# A nanobody against an *Acidaminococcus* beta-lactamase

How can a few antibody loops hold a surface that mixes hydrophobic side chains with positive charges? Nonpolar groups gain from being shielded from water, whereas charged and polar groups need partners if they are buried. This site on an *Acidaminococcus* beta-lactamase presents both kinds. All structures and binding outcomes here are computed, not measured.

Target: MKGGIVVETWDALQKDVEMYLAKRPGKTAVSCWLLTEKQGFSIGGKNELPSASLIKLLVLVELCEEVRRGRANLKEAISILGPAITGGDGIIKELKIGHTFTLEELATLMIIVSDNEAANQLIDRLGMKAINERAKKLGLAQTHLGRLMMADASGEKERDNWTSADDTVHLLRVICETAKTGSPLGRWMISLLARQQQEGGLRRNLPDFVQVAHKCGNLAGVEHDAGIFFGKRPYLLAVLTTEQPASYVGRETIGMVSLLCARAFGLLG

Starting nanobody: QVQLVESGGGLVQPGRSLRLSCAASGYIIAFNDMAWYRQAPGKQRELVASIDMFSSTNYADSVKGRFTISRDNGKNTVYLQMNSLKPEDTAVYYCNVDNTDYWGQGTQVTVSS

The predicted pose of the binder on its target:
Amino acid sequence: MKGGIVVETWDALQKDVEMYLAKRPGKTAVSCWLLTEKQGFSIGGKNELPSASLIKLLVLVELCEEVRRGRANLKEAISILGPAITGGDGIIKELKIGHTFTLEELATLMIIVSDNEAANQLIDRLGMKAINERAKKLGLAQTHLGRLMMADASGEKERDNWTSADDTVHLLRVICETAKTGSPLGRWMISLLARQQQEGGLRRNLPDFVQVAHKCGNLAGVEHDAGIFFGKRPYLLAVLTTEQPASYVGRETIGMVSLLCARAFGLLG
Amino acid sequence: QVQLVESGGGLVQPGRSLRLSCAASGYIIAFNDMAWYRQAPGKQRELVASIDMFSSTNYADSVKGRFTISRDNGKNTVYLQMNSLKPEDTAVYYCNVDNTDYWGQGTQVTVSS
């Protein structure tokens, strides 16, 4: 049903999500925000959690800011030279050393397949200091880039990567507001998120025709997904799970929370 | 290849309504701004209505209150509901993506007694 959602409807949705989460293993934080109504709900949304690959949203936002300022150019190229190519997610680790990629191509790989080498090349190019100053400027109180992808945190929390469900939704809001101004860079960020190839979370229980612009993340015991849902009632949803016994369990939780929101907001018809 | 196909035009009497459709293929409208333009004989093409990816709308002054743009992302389709039609609404109506060179072939609307 389009339009007419009231405060009581929000309370009913939040209660349904809380009842579902009470039956699920581990811990789950949820942040949801209706862009037009400028209202939403939050469950543990300020909890500082391991970001996994969600931190790549902040890297993307800082890249776009540096391009806007003329301090970076998307056509600028970086050669991937050994000896240590970053492991984990991505495809660059599977290619010969010496390939050259533009910043645009690195951002694409960082987002659509969560490529860790692409992310680390961008972090090196932009600088951790600039990326973290962006987080401060945006008011992202629980978000911090403390290490490169796949780097050892050495047991120190300040040297690890953190975010929260609320901060993740705020990053998505920044992307949406940038695009709403007609900015080609804002539209580009959304286009990357729309071409996401890792589909096991927010879209898990949704019909194939539903399009979500999103970014996911995972580590041992951690499964996150966060995205932009379009339509007459566009909304943002971040579902972050920790202490999960297995990856599929966290993704099941993400998928059901997403379905509950999609039904409540009339996305499914 | 991007293809936009307009339909729903025709000949109608003043005061009547028409609903135009623009079906897209090879392009996902959900992530883009969409617009309707029209061109009357001997005149320049003009913006009629636009709808952004967040469903915010904008209208030319000449159609405000009479025309409604909408989108159905599930059908990859944009609509223009045209009520209280006037002879001056006579034109070929074109669908457009994001002020790009992606245009449909157009659909003729003729409002005449």

Numbering runs sequentially along each chain, not by an antibody convention. Every mutation is in the nanobody and is made on the best design so far, initially the starting sequence.

## F54->I + D98->E

F54, in CDR2, rests against target L35, C176, K180, F230 and P234, while D98, in CDR3, grazes target R187. The prediction is a large loss in affinity, and the pair is dropped. No reliable pose emerges. Branched isoleucine may fit poorly where a flat ring lay, but the two effects cannot be separated.

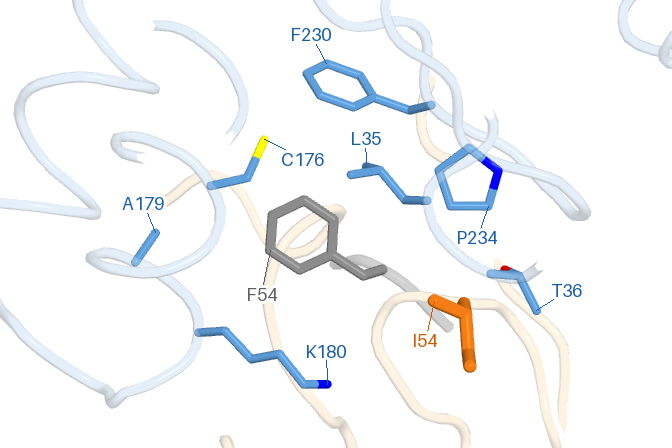
F54->I near target L35, C176, K180 and P234, with the old side chain gray, the new one orange and target residues blue. Dashes in these pictures mark polar contacts in a single prediction; only those that persist from model to model count as bonds in the text.

## D98->S

This mutant removes the charge of D98, at the edge of target R187. Predicted binding is level with the starting design, which is retained. S98 has no lasting contact, and binder I28 loses its packing on target Q211. The aspartate apparently contributes little here.

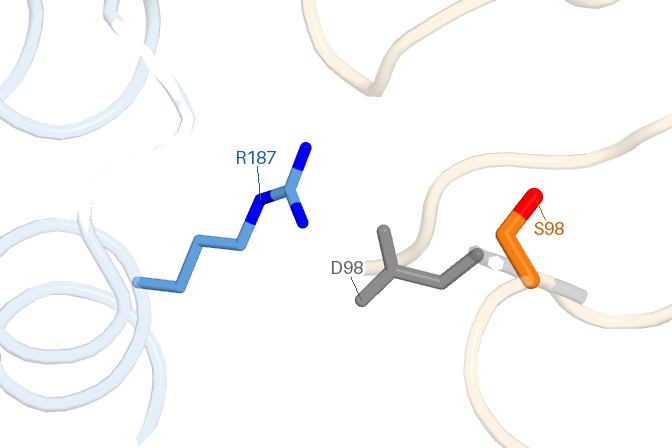
D98->S beside target R187.

## D33->E + F54->R

D33, in CDR1, forms a salt bridge with target R187, and F54 occupies its largely nonpolar patch. Modelled binding comes out far weaker, so both mutations are discarded. The complex has no dependable pose. Arginine would bring positive charge near target K180, and the longer glutamate could misalign the salt bridge; either might be responsible.

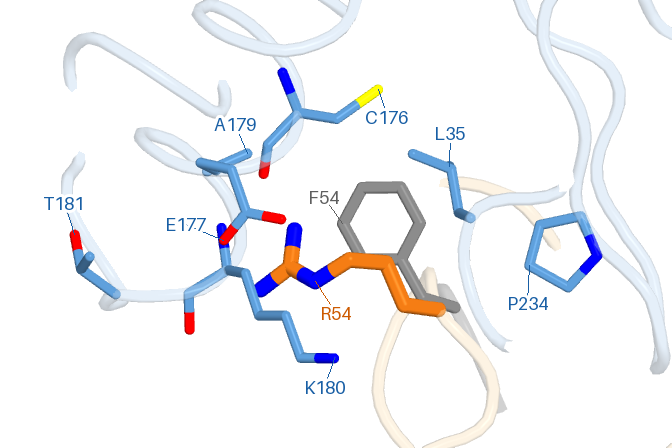
F54->R, superimposed on the earlier pose, near target L35, C176, K180 and P234.

## I28->G + F31->P

In CDR1, I28 lies against target Q211, and F31 against A194, Q211 and F230. Predicted recognition improves, making this the best design so far. P31 keeps the same partners, while G28 only brushes Q211. Binder A30 gains packing on target F230 as F54 loses it. Smaller side chains and altered backbone preferences may seat the loop better, though neither mutation can be credited alone.

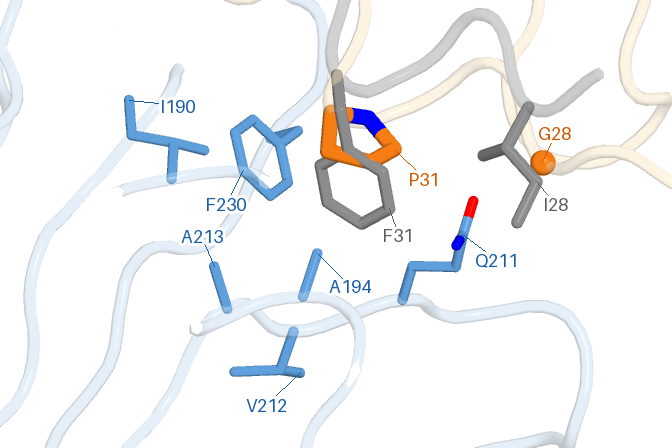
I28->G + F31->P near target A194, Q211 and F230.

## P31->N + F54->V

P31 contacts target A194, Q211 and F230, and F54 now contacts L35, C176, K180 and P234. The mutant is expected to hold the target far more loosely and is set aside. Its placement is uncertain. A polar amide at one nonpolar contact and a shortened side chain at the other could both be costly.

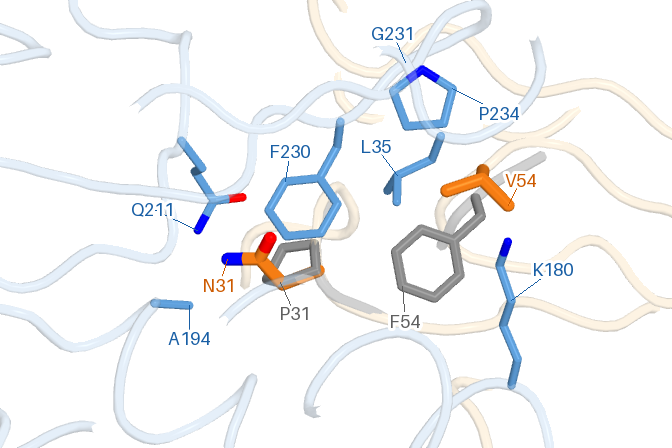
P31->N + F54->V, superimposed on the earlier pose, near target L35, K180, A194 and F230.

## A30->D + P31->R

A30 packs against target Q211 and F230 and hydrogen-bonds to Q211 through its backbone; P31 sits alongside, reaching A194 too. The likely result is a steep fall in affinity, and neither mutation is kept. No convincing pose is found. Two charges against a mostly nonpolar surface probably lose hydration without adequate compensation.

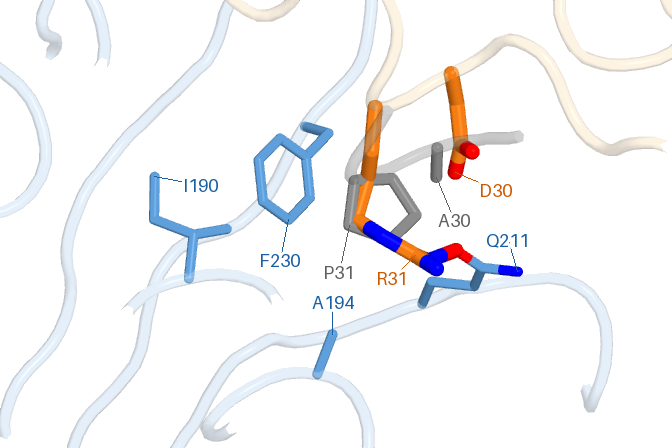
A30->D + P31->R near target I190, A194, Q211 and F230.

## D98->Q

Here a neutral amide replaces D98, which lightly touches target R187. The calculation ranks the mutant alongside the best design so far, and D98 stays. Like serine, glutamine makes no persistent contact, again suggesting that this charge matters little at this stage.

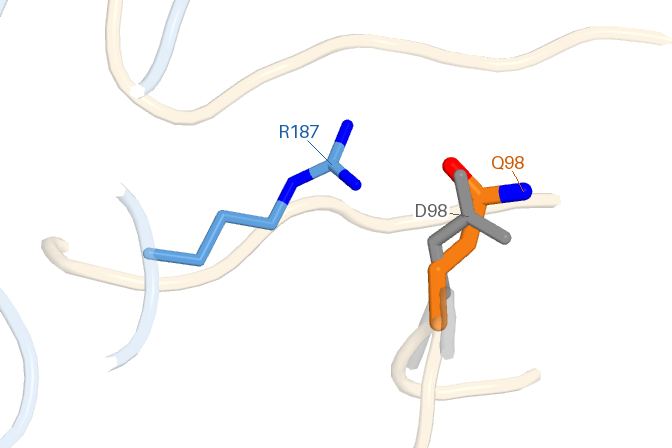
D98->Q beside target R187.

## F54->Y

Tyrosine adds a hydroxyl to the ring that meets target L35, C176, K180 and P234. Binding is predicted to be much weaker, so phenylalanine remains. The mutant finds no reliable pose. Because the mutation is made alone, it suggests a snug site with no room or no partner for the hydroxyl.

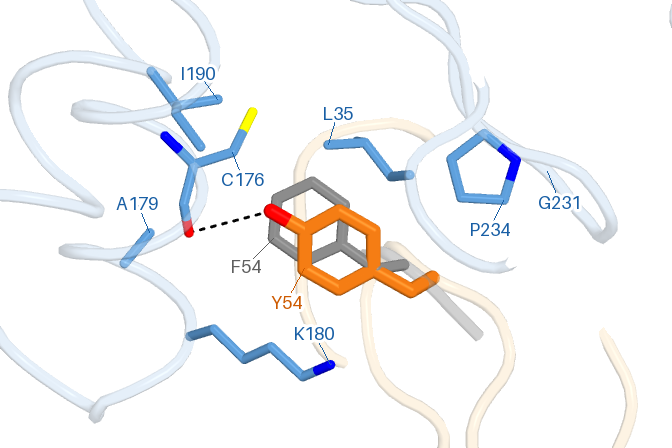
F54->Y among target L35, C176, K180 and P234.

## F54->S

Serine replaces the same ring, against target L35, C176, K180 and P234, with a small polar group. Modelled recognition is far poorer, and the mutation is rejected. Again the pose is unresolved. Serine presumably leaves the nonpolar surface uncovered, so the site seems to require both bulk and a close chemical match.

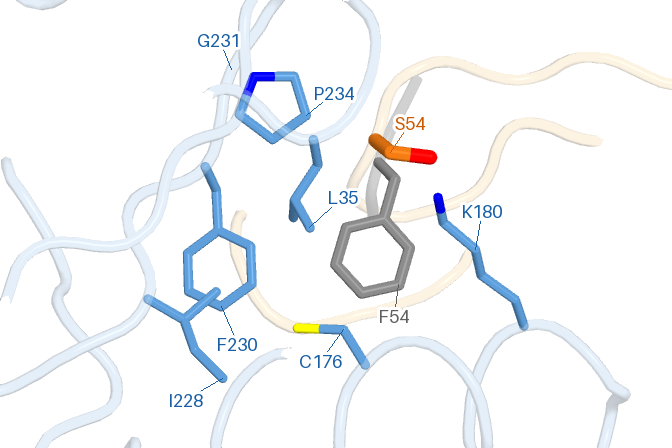
F54->S, superimposed on the earlier pose, near target L35, C176, K180 and P234.

## S55->M

S55, in CDR2, hydrogen-bonds to the backbone of target G231. The mutant is expected to grip about as tightly as the best design so far and is not adopted. M55 packs against target G231 and K232, which plausibly offsets the lost hydrogen bond.

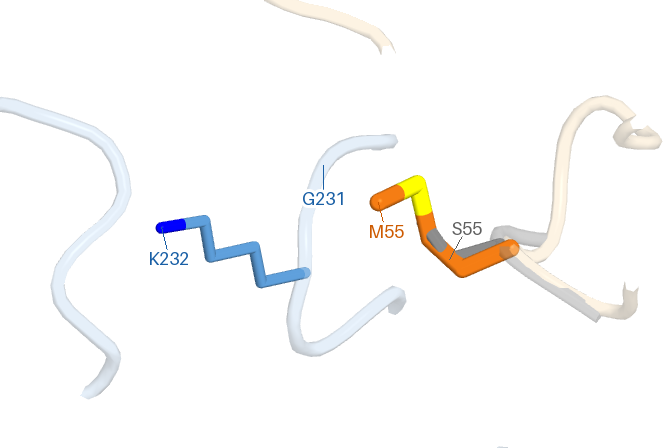
S55->M beside target G231 and K232.

## M53->V

M53, in CDR2, lies across target I190 and F230. The prediction is a loss in affinity, so methionine is kept. V53 still touches F230 but no longer I190. The short, branched side chain probably cannot span the helix and loop that carry these two residues.

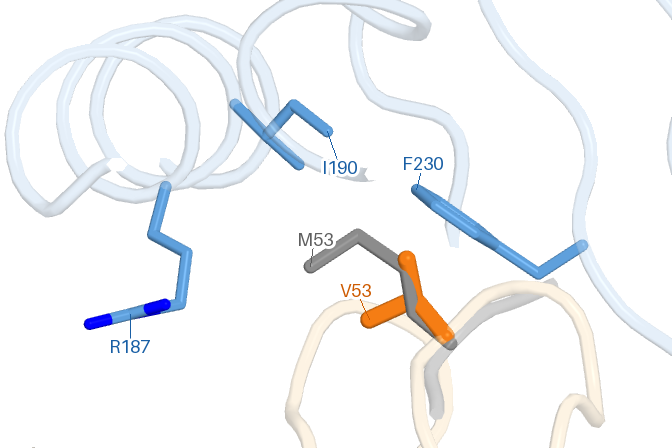
M53->V near target R187, I190 and F230.

## G28->S + I29->L

Both CDR1 residues make only glancing contact with target Q211. Computed binding falls below that of the best design so far, and the pair is abandoned. S28 still skims Q211, whereas L29 has no stable contact. These small differences explain little; a change in loop shape is possible.

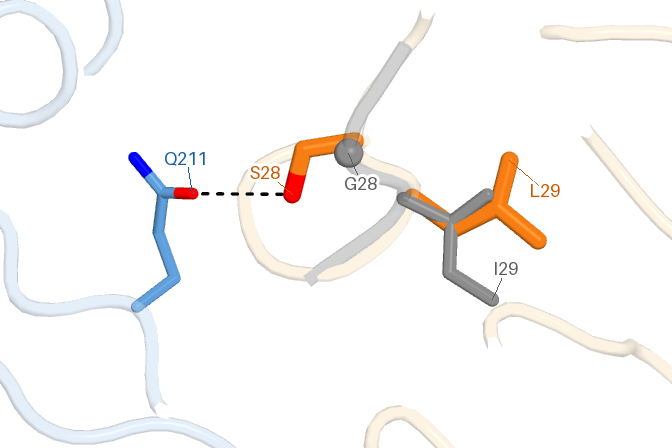
G28->S + I29->L beside target Q211.

## P31->L

P31 presents a compact ring to target A194, Q211 and F230. With leucine, predicted binding is weaker, and proline stays. L31 keeps those partners, and binder M53 and F54 gain packing on target R187 and F230, respectively. Binder A30, however, loses F230. A larger, more flexible residue may displace its neighbor despite being suitably nonpolar.

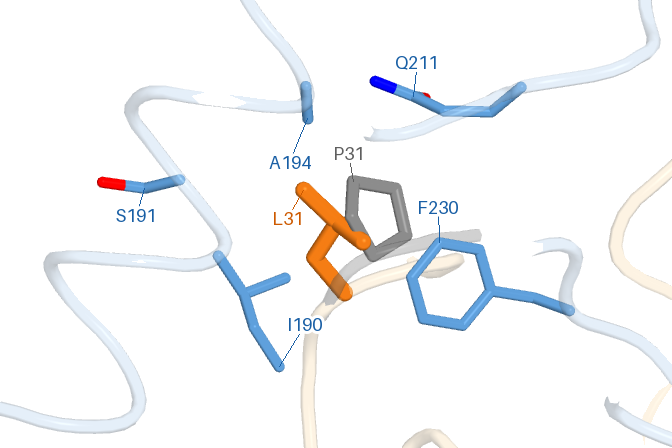
P31->L near target I190, A194, Q211 and F230.

## I29->E

This mutant puts an acid in place of I29, which just reaches target Q211. Recognition is predicted to be poorer, and the mutation is not carried forward. E29 finds no steady partner, and the pose shifts. Binder A30 leaves its packing on target Q211 and F230 to pack and hydrogen-bond with R187, which M53 also contacts, while P31 loses A194. I29 may therefore help position the loop.

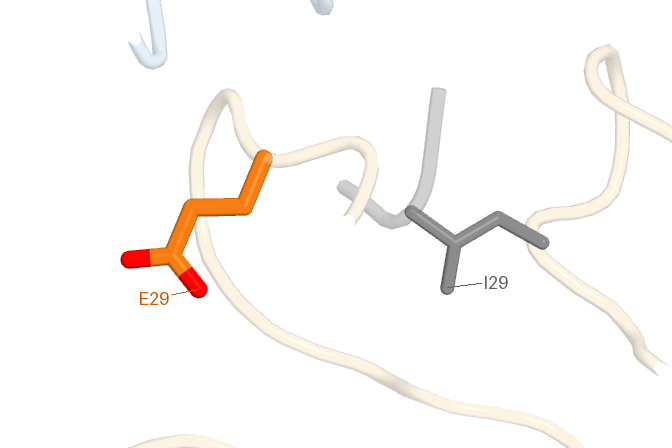
I29->E, with the earlier binder superimposed on the new pose and no target residue close enough to draw.

## P31->Q

Glutamine replaces the proline lying against target A194, Q211 and F230. The mutant is expected to bind far more loosely and is discarded. Q31 keeps all three partners and adds a hydrogen bond to Q211, but binder A30 again loses target F230. One new bond probably cannot repay the loss of proline's shape and the partial burial of an amide.

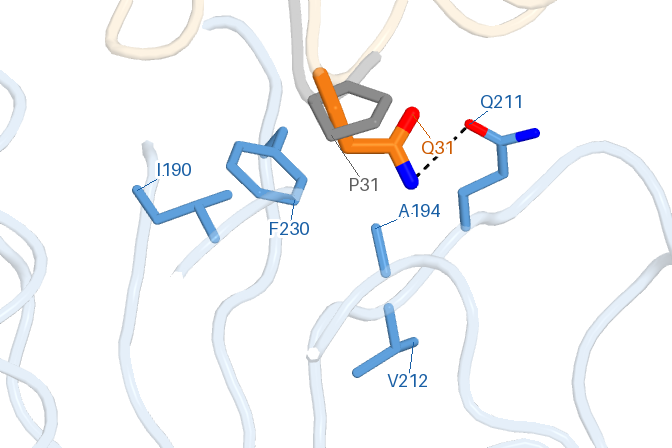
P31->Q near target A194, Q211 and F230.

## N99->D

N99, in CDR3, makes marginal contact with target R187. The prediction is a gain in affinity, and this mutant becomes the best design so far. D99 forms a salt bridge with R187. Binder D33 and D98 now pack against that arginine, and D98 adds a backbone hydrogen bond to it, although P31 loses target Q211. Aspartate is nearly the same shape as asparagine, so charge is the likely cause.

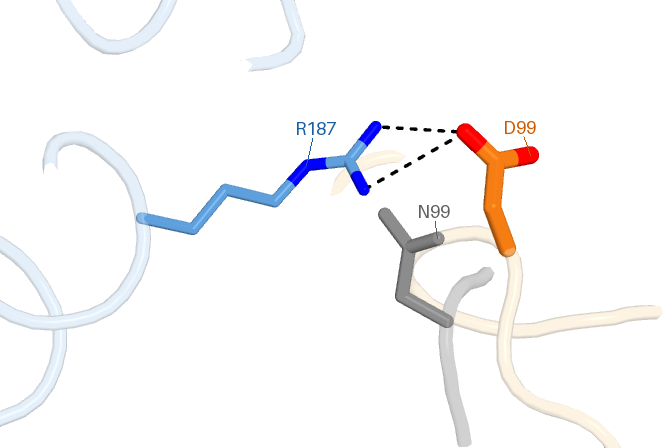
N99->D beside target R187.

## P31->L + F54->N

P31 now rests on target A194 and F230, and F54 on L35, C176, K180 and P234. Computed binding drops far below that of the best design so far, and both mutations are rejected. No trustworthy pose remains. Leucine was already unfavorable alone, and a small polar residue at position 54 probably compounds the loss, recalling the serine mutant.

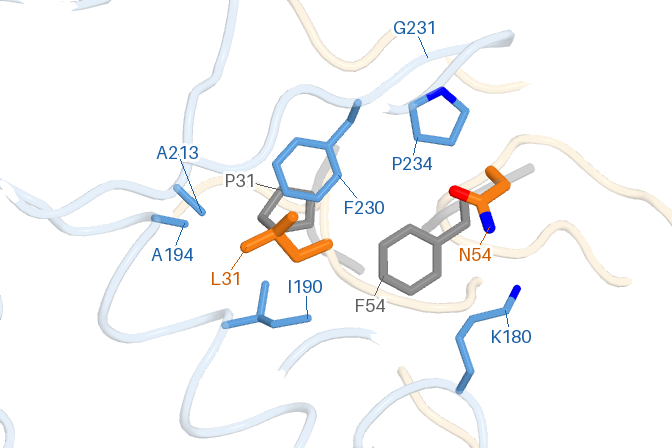
P31->L + F54->N near target K180, A194, F230 and P234.

## The final design

The best design overall carries I28->G + F31->P + N99->D. It is predicted to bind far better than the starting nanobody, with moderate confidence in the modelled interface.

Final nanobody: QVQLVESGGGLVQPGRSLRLSCAASGYGIAPNDMAWYRQAPGKQRELVASIDMFSSTNYADSVKGRFTISRDNGKNTVYLQMNSLKPEDTAVYYCNVDDTDYWGQGTQVTVSS

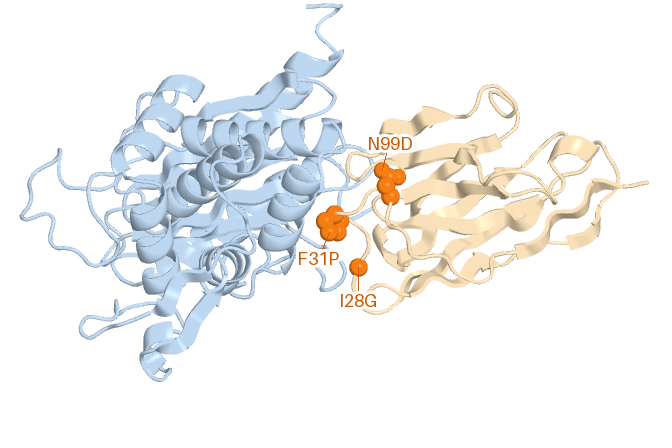
The final complex, with the target pale blue, the nanobody pale orange and side chains that differ from the start as orange spheres.

## What this target asks of a binder

The predictions favor phenylalanine at binder position 54, against target L35, C176, K180 and P234. Every mutant replacing it fares far worse, including the single changes to tyrosine and serine. Position 53 appears to need a long nonpolar side chain that reaches both target I190 and F230.

In CDR1, they favor G28, I29, A30 and P31. The first three hydrogen-bond to target Q211 through their backbones in the final model, while A30 and P31 cover F230. Larger or polar replacements for P31 and an acid at position 29 are best avoided, even when new contacts appear.

Negative charge is favored around target R187, where binder D33 and D99 form salt bridges. Position 55 tolerates methionine, and position 98 tolerated neutral polar residues before D99 was introduced. Overall, the predictions favor closely fitted nonpolar contacts with acids placed within reach of the arginine.